Biochemist: The target is the YcgL domain-containing protein NCTC12872_00483 from Gammaproteobacteria.

Target sequence: MICAIYRSSKKEGMYLYIEKKEDFSSLPEELLNSFGKPQFAMLFNLKGEKQLRIASNDEVLNTIKQQGFYLQVPPLPENLLNSLK

Starting nanobody, numbered sequentially: QVQLVESGGGLVQAGGSLRLSCAASGSVKSNADMGWYRQAPGKQRELVAAIFNGIYLLYADSVKGRFTISRDNAKNTVYLQMNSLKPGDTAVYYCNLRQKEYGRLRGYWGQGTQVTVSS

In silico complex, binder last:
Amino acid sequence: MICAIYRSSKKEGMYLYIEKKEDFSSLPEELLNSFGKPQFAMLFNLKGEKQLRIASNDEVLNTIKQQGFYLQVPPLPENLLNSLK
Amino acid sequence: QVQLVESGGGLVQAGGSLRLSCAASGSVKSNADMGWYRQAPGKQRELVAAIFNGIYLLYADSVKGRFTISRDNAKNTVYLQMNSLKPGDTAVYYCNLRQKEYGRLRGYWGQGTQVTVSS
Repeated sequence: MICAIYRSSKKEGMYLYIEKKEDFSSLPEELLNSFGKPQFAMLFNLKGEKQLRIASNDEVLNTIKQQGFYLQVPPLPENLLNSLK
Repeated sequence: QVQLVESGGGLVQAGGSLRLSCAASGSVKSNADMGWYRQAPGKQRELVAAIFNGIYLLYADSVKGRFTISRDNAKNTVYLQMNSLKPGDTAVYYCNLRQKEYGRLRGYWGQGTQVTVSS
């Protein structure tokens, strides 16, 4: 699967991965409104040799197949993680 | 098929708290998106809070800081903790679940639970 990756115009560090470029029909309207106008970033081959840094290619692929989209959220603040230990 | 059962609604004074629960049963996928909507008389149904992809929490502006959504994946149950309730929060609250089934997005709704906030 080659997915289309979009950057959020409203949520810094948030990205949207969908199966078909410019097809946002899998997103609830409220989620798309919160994401803002999607800014196209790149196409990415989830079955290729290159790996994503933020998640496994298979995790992203399965999420798109099962939910219609994958959301990459900003990382959790490091000090919060340390306080849980 | 998926069935959703809401509970925890009722009558509460302004400033009070309620906790809603929604148990999902049937063919629920582990990564289903779940959330809460509400509808007041004469108004359109609106999103209150949802969890997308198991990690992204979205709240309506009118409830941010007062409501908290959470999920117990082992029980396929989503919760809505409602604090500092206002008369404007009076509505029927509906649980929603969304997942792909056979390549198509499928949405399920519960029957709703009434929340009434008196001044």

Structural biologist: All structures and outcomes here are computed predictions, untested by experiment.

Biochemist: What happens when the binder's Tyr56, in CDR2, goes to Leu?

Structural biologist: It underperforms the starting design, our template, by a wide margin in silico. Tyrosine lies against the target's Met14, Leu31, Leu71 and Val73 and hydrogen-bonds to Ser34. The variant cannot be placed reliably. Leucine keeps the hydrophobic character, but probably covers too little of that patch, and it has no hydroxyl.

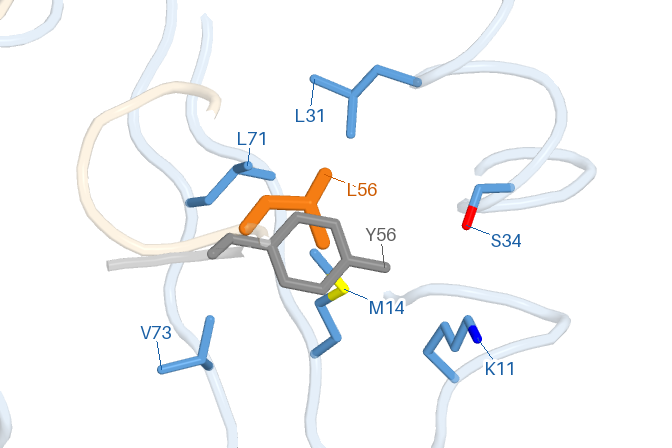
Tyr56 to Leu near target Met14, Leu31, Leu71 and Val73, with the old side chain gray, the new orange and the target's residues blue. Each close-up shows one of several predicted models, with close polar atoms joined by dashes; the text goes by what most predictions agree on, which may be fewer bonds.

Biochemist: And Asn53 to Asp, in the same loop?

Structural biologist: That is predicted to destabilize the complex severely. Asparagine rests on the target's Phe69 and hydrogen-bonds to the Leu71 backbone, while aspartate yields no dependable model. Their shapes are similar, so the loss may come from trading a hydrogen-bond donor for a negative charge.

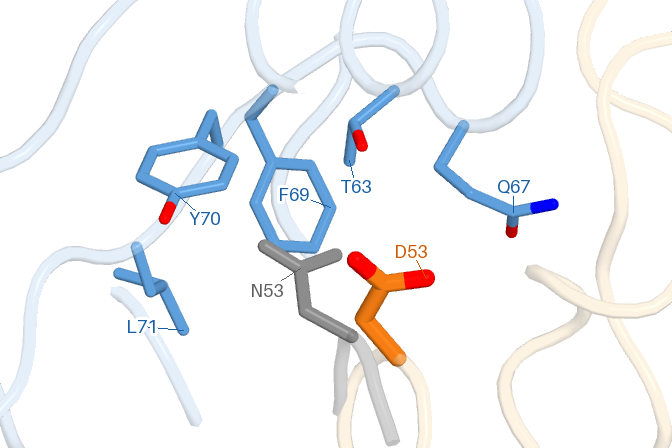
Asn53 to Asp, with target Phe69 and Leu71.

Biochemist: What about Lys100 to Gln, in CDR3?

Structural biologist: In silico, it underperforms badly. Lysine lies against the target's Gln66 and Gly68, with a backbone-to-backbone hydrogen bond to Gln66. Glutamine could make that bond too, yet its binding mode is uncertain, suggesting that lysine's length or charge matters.

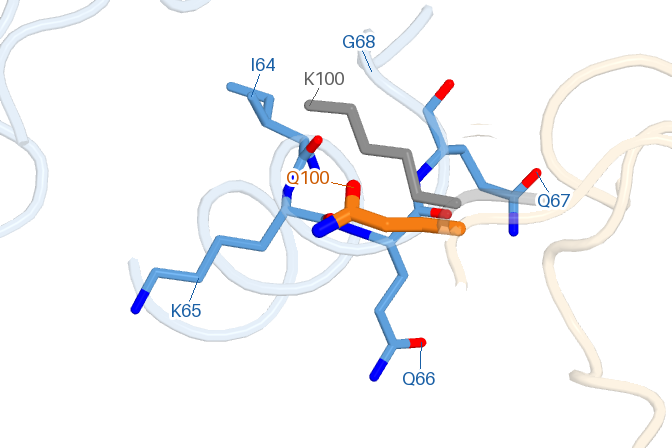
Lys100 to Gln, with target Gln66 and Gly68.

Biochemist: How does Asn31 to Ile fare, in CDR1?

Structural biologist: A large destabilization is predicted. Asparagine nestles against the target's Gln66 and Gln67, hydrogen-bonding to both. Isoleucine's side chain cannot make such bonds, which may be why no clear arrangement emerges.

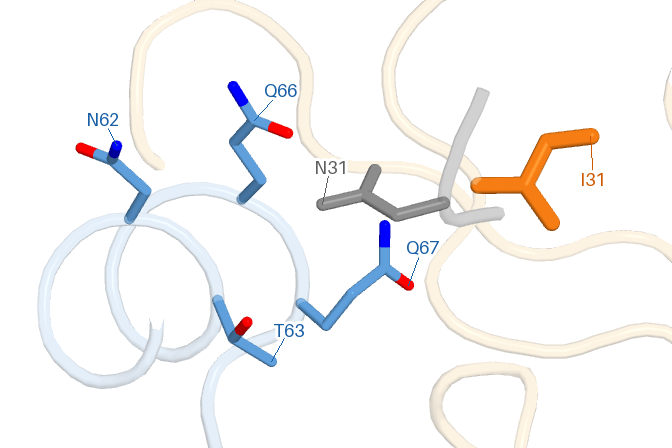
Asn31 to Ile, with target Gln66 and Gln67.

Biochemist: Suppose the binder's Asn53 goes to Phe?

Structural biologist: It heavily underperforms the template in silico. A ring could in principle stack on the target's Phe69, but it gives up asparagine's hydrogen bond to the Leu71 backbone and needs more room. The model finds no convincing fit.

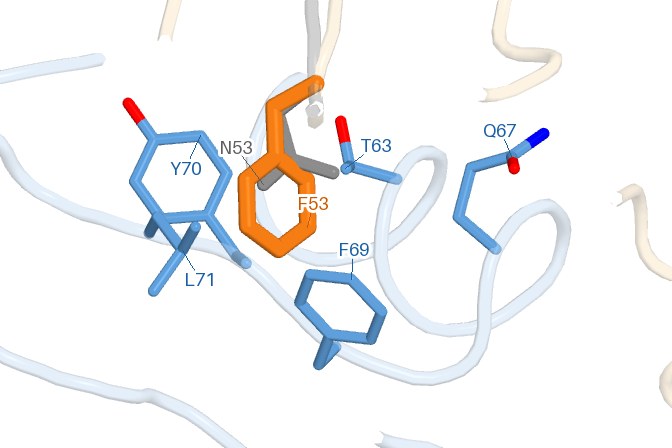
Asn53 to Phe, with target Phe69, Tyr70 and Leu71.

Biochemist: And its neighbor, Phe52 to Trp?

Structural biologist: The complex is predicted to be far less stable. Phenylalanine sits against a hydrophobic cluster formed by the target's Pro28, Leu31 and Phe69. Tryptophan leaves the docking unresolved, perhaps because its double ring is too bulky there.

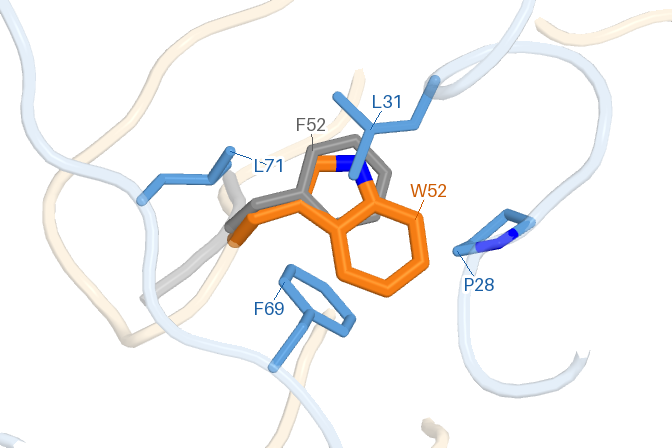
Phe52 to Trp, with target Pro28, Leu31 and Phe69.

Biochemist: What does Leu105 to Lys do, in CDR3?

Structural biologist: It performs about level with the template in silico, and is not kept. Like leucine, lysine touches the target's Ser26, and it adds a hydrogen bond to the Ser25 backbone. Meanwhile, the binder's Lys100 loses contact with target Gly68. This position seems to tolerate charge without profiting from it.

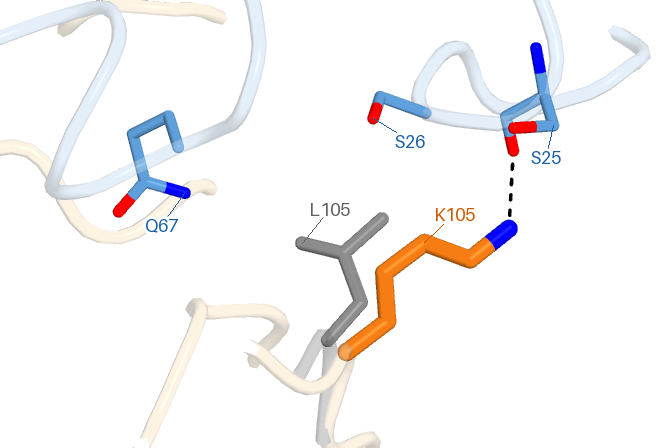
Leu105 to Lys, with target Ser25 and Ser26.

Biochemist: Back in CDR2, how about Asn53 to Trp?

Structural biologist: That mutation is predicted to be strongly destabilizing, with no trustworthy structure. Tryptophan does have a hydrogen-bond donor, but on a large, rigid ring that probably cannot reach the target's Leu71 backbone as the compact amide does.

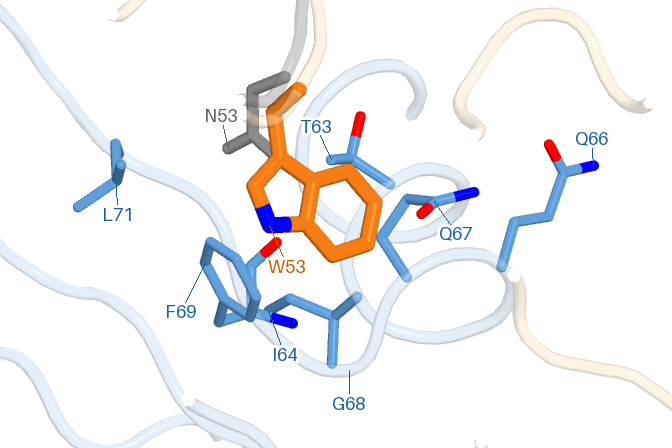
Asn53 to Trp, with target Gln67, Phe69 and Leu71.

Biochemist: And the binder's Phe52 to Leu?

Structural biologist: It underperforms by a long way in silico, and its placement is unclear. Leucine is hydrophobic, but presumably fills less of the space against the target's Pro28, Leu31 and Phe69. Together with tryptophan, this suggests a need for a particular size and shape.

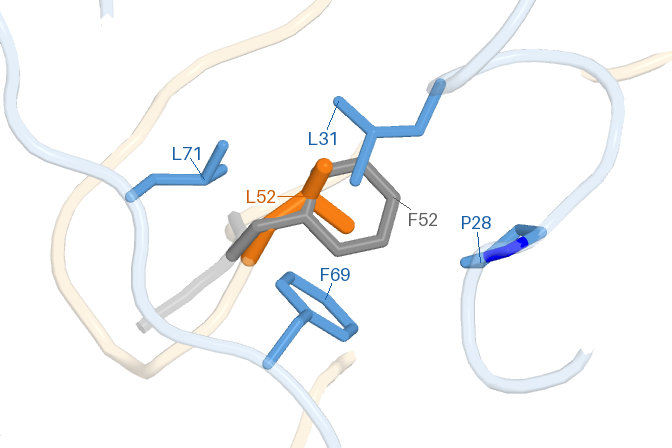
Phe52 to Leu, with target Pro28, Leu31 and Phe69.

Biochemist: What comes of Leu58 to Glu, also in CDR2?

Structural biologist: The prediction is a major destabilization, without a credible binding mode. Leucine leans on the target's helix at Glu30 and Ser34. Glutamate would bring a negative charge close to Glu30, so repulsion is a likely cause.

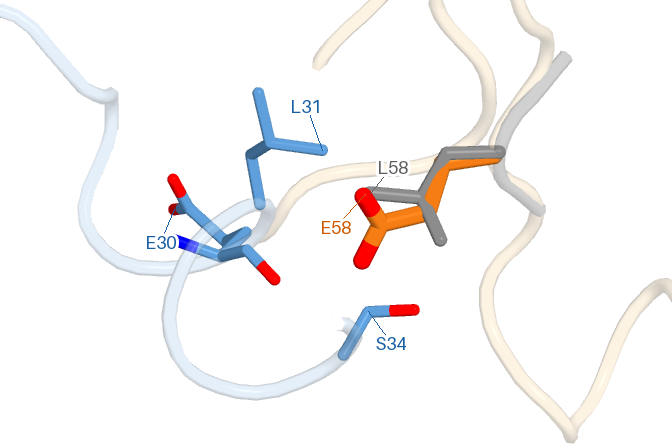
Leu58 to Glu, with target Glu30, Leu31 and Ser34.

Biochemist: What if the binder's Phe52 becomes Gln?

Structural biologist: This variant greatly underperforms in silico and does not settle convincingly on the target. A flexible, polar amide is probably a poor substitute for the flat ring against the target's Pro28, Leu31 and Phe69.

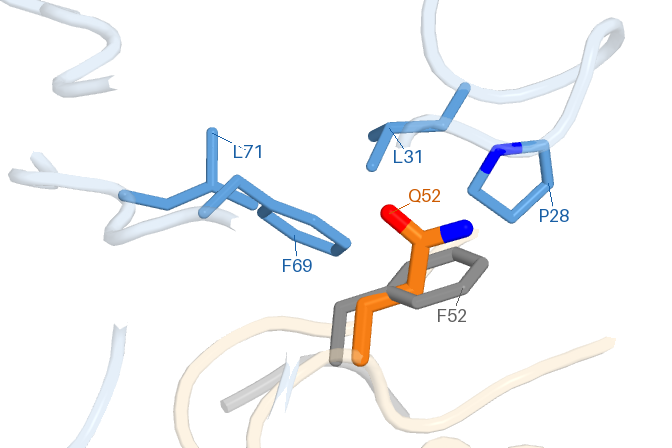
Phe52 to Gln, with target Pro28, Leu31 and Phe69.

Biochemist: And Leu105 to Ile, in CDR3?

Structural biologist: It outperforms the template in silico and takes its place. Isoleucine touches the target's Ser26 just as leucine does, and the binder's Lys100 loses contact with Gly68, as in the Lys105 variant. These contacts don't explain the gain, though branching nearer the backbone might steady the loop.

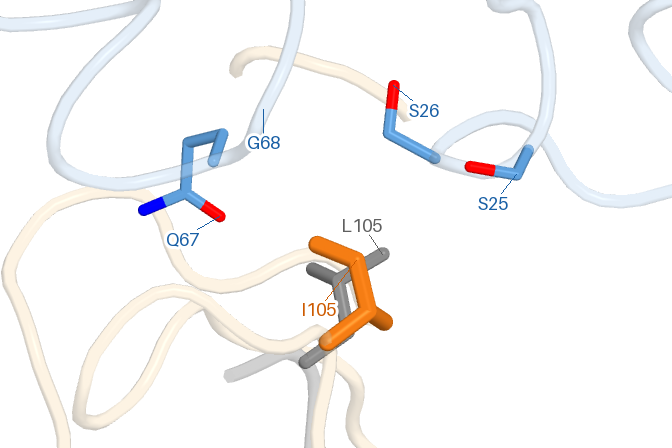
Leu105 to Ile, with target Ser25 and Ser26.

Biochemist: With Ile105 in place, what does Ala32 to Gly do in CDR1?

Structural biologist: It is predicted to stabilize the complex, so Gly32 joins the template. Both residues only graze the target's Gln67, but the binder's Lys29 now rests against target Gln66. Glycine's backbone freedom may let the loop settle closer.

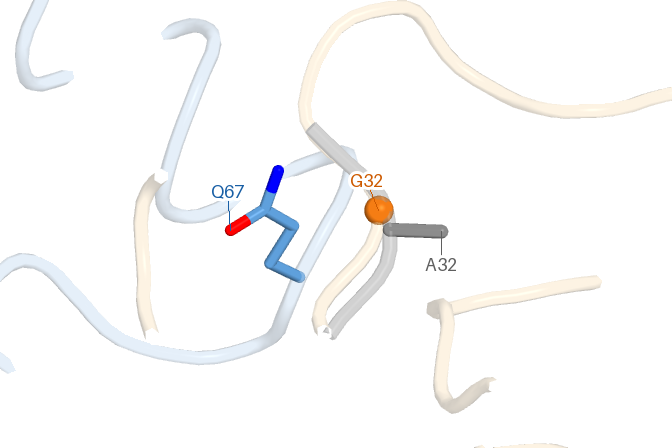
Ala32 to Gly, with target Gln67.

Biochemist: How does the binder's Lys100 to Leu compare?

Structural biologist: It sharply underperforms in silico. In the current template, lysine forms a salt bridge with the target's Glu19, runs along Lys65, Gln66 and Gln67, and keeps its backbone bond to Gln66. Leucine gives no reliable complex, plausibly because, like glutamine, it is shorter and uncharged.

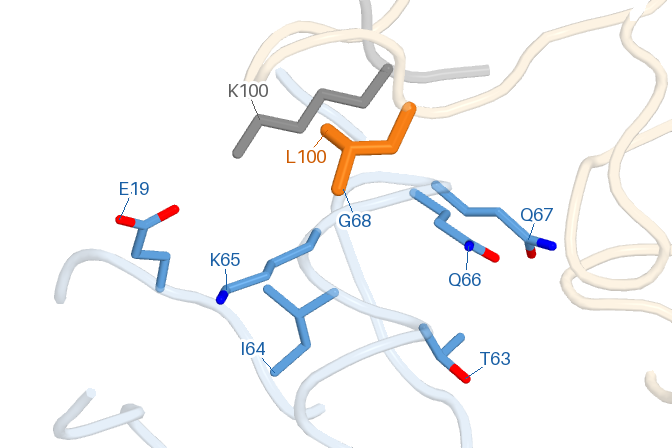
Lys100 to Leu, with target Glu19, Lys65, Gln66 and Gln67.

Biochemist: And Arg98 to Val, in the same loop?

Structural biologist: A steep loss of stability is predicted. Arginine hydrogen-bonds to the backbone of the target's Ser26 and lies against Pro28. Valine, whose variant has no well-defined position, lacks a side-chain donor and is probably too short to reach.

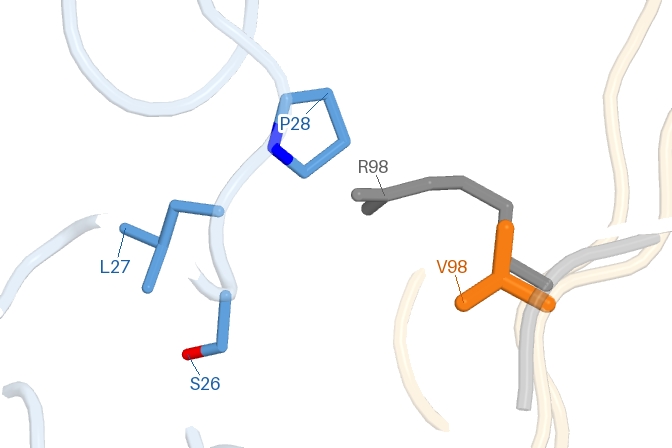
Arg98 to Val, with target Ser26, Leu27 and Pro28.

Biochemist: What about Asp33 to Ser, in CDR1?

Structural biologist: This step outperforms the template in silico and is carried forward. Aspartate only brushes the target's Gln67 and Phe69, whereas serine hydrogen-bonds to Gln67. The binder's Asn31 gains packing on target Thr63 and Gln66, and its backbone hydrogen bond shifts from Gln67 to Gln66. The binder's Tyr56 loses its hydrogen bond to target Ser34, and Leu58 its contact there. A small, neutral hydroxyl seems to seat CDR1 well enough to outweigh those losses.

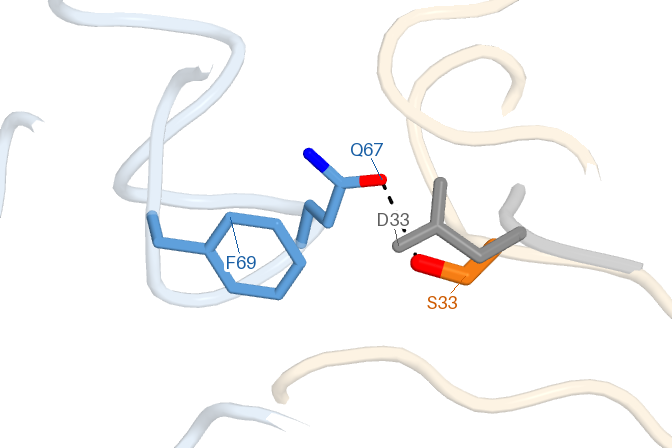
Asp33 to Ser, with target Gln67 and Phe69.

Biochemist: Now the binder's Lys100 to His?

Structural biologist: It is predicted to destabilize the complex greatly, leaving the binding mode in doubt. Histidine is shorter and mostly neutral, so it probably cannot replace lysine's salt bridge to the target's Glu19 or its packing along Lys65 and Gln66.

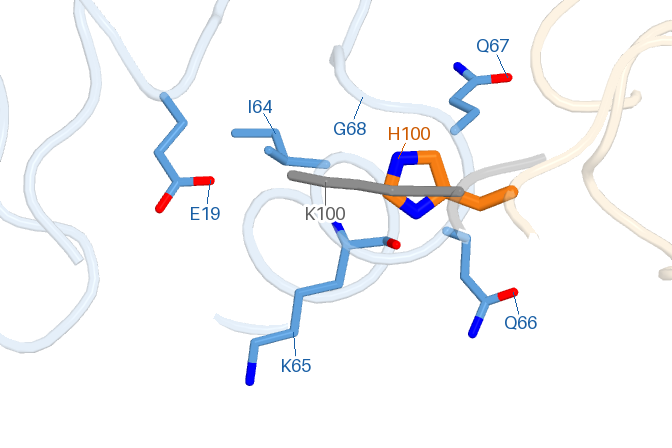
Lys100 to His, with target Glu19, Lys65 and Gln66.

Biochemist: And Asn53 to Phe, on this template?

Structural biologist: Once more it underperforms drastically in silico. The binder's asparagine now hydrogen-bonds to the target's Gln67 and the Leu71 backbone, and packs against Tyr70 and Leu71. Phenylalanine offers no side-chain hydrogen bonds and again gives no dependable fit, so the changes elsewhere do not rescue it.

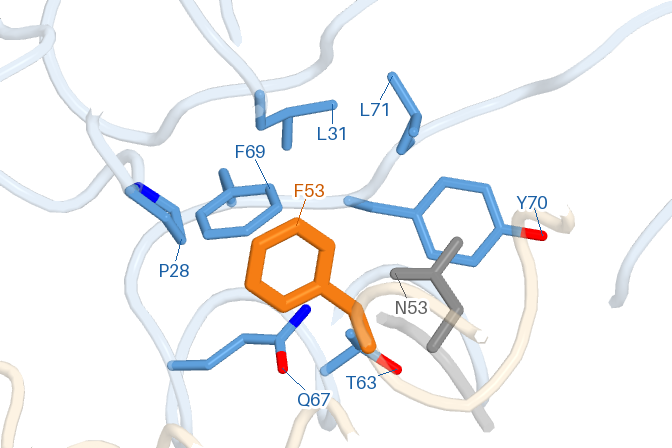
Asn53 to Phe, with target Gln67, Tyr70 and Leu71.

Biochemist: Which design comes out best overall?

Structural biologist: The one combining Leu105 to Ile, Ala32 to Gly and Asp33 to Ser. It far outperforms the start in silico, though its predicted interface carries only moderate confidence.

Final sequence: QVQLVESGGGLVQAGGSLRLSCAASGSVKSNGSMGWYRQAPGKQRELVAAIFNGIYLLYADSVKGRFTISRDNAKNTVYLQMNSLKPGDTAVYYCNLRQKEYGRIRGYWGQGTQVTVSS

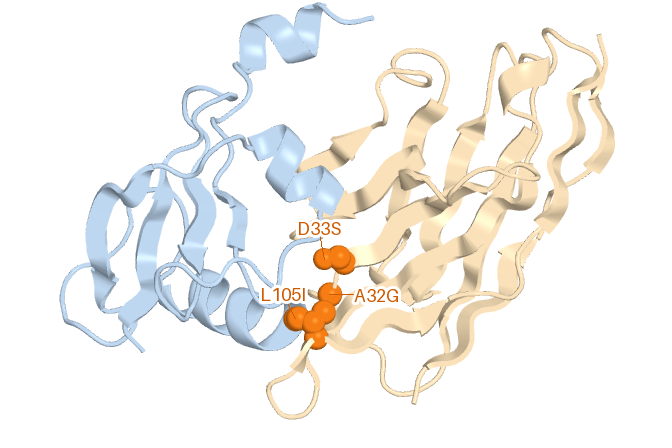
The whole final complex, with the target pale blue, the binder pale orange and the changed side chains as orange spheres.

Biochemist: So what does this target want from a binder?

Structural biologist: The predictions favor an aromatic core in CDR2: Phe52 against the target's Pro28, Leu31, Phe69 and Leu71, and Tyr56 over Met14, Leu31, Leu71 and Val73. Between them, they favor the small, neutral amide of Asn53, bonding to target Gln67 and the Leu71 backbone.

In CDR3, they favor long, positive side chains, with Lys100 reaching the target's Glu19 and Arg98 its Ser26 backbone, plus isoleucine at 105. In CDR1, small, uncharged residues do best: Asn31, Gly32 and Ser33, facing the target's Thr63, Gln66 and Gln67.

They argue against resizing the ring at binder position 52, shrinking 56, adding bulk or negative charge at 53, and putting a hydrophobic side chain at 31. They also disfavor shorter, neutral residues at 98 or 100, and an acid in place of Leu58, beside the target's Glu30.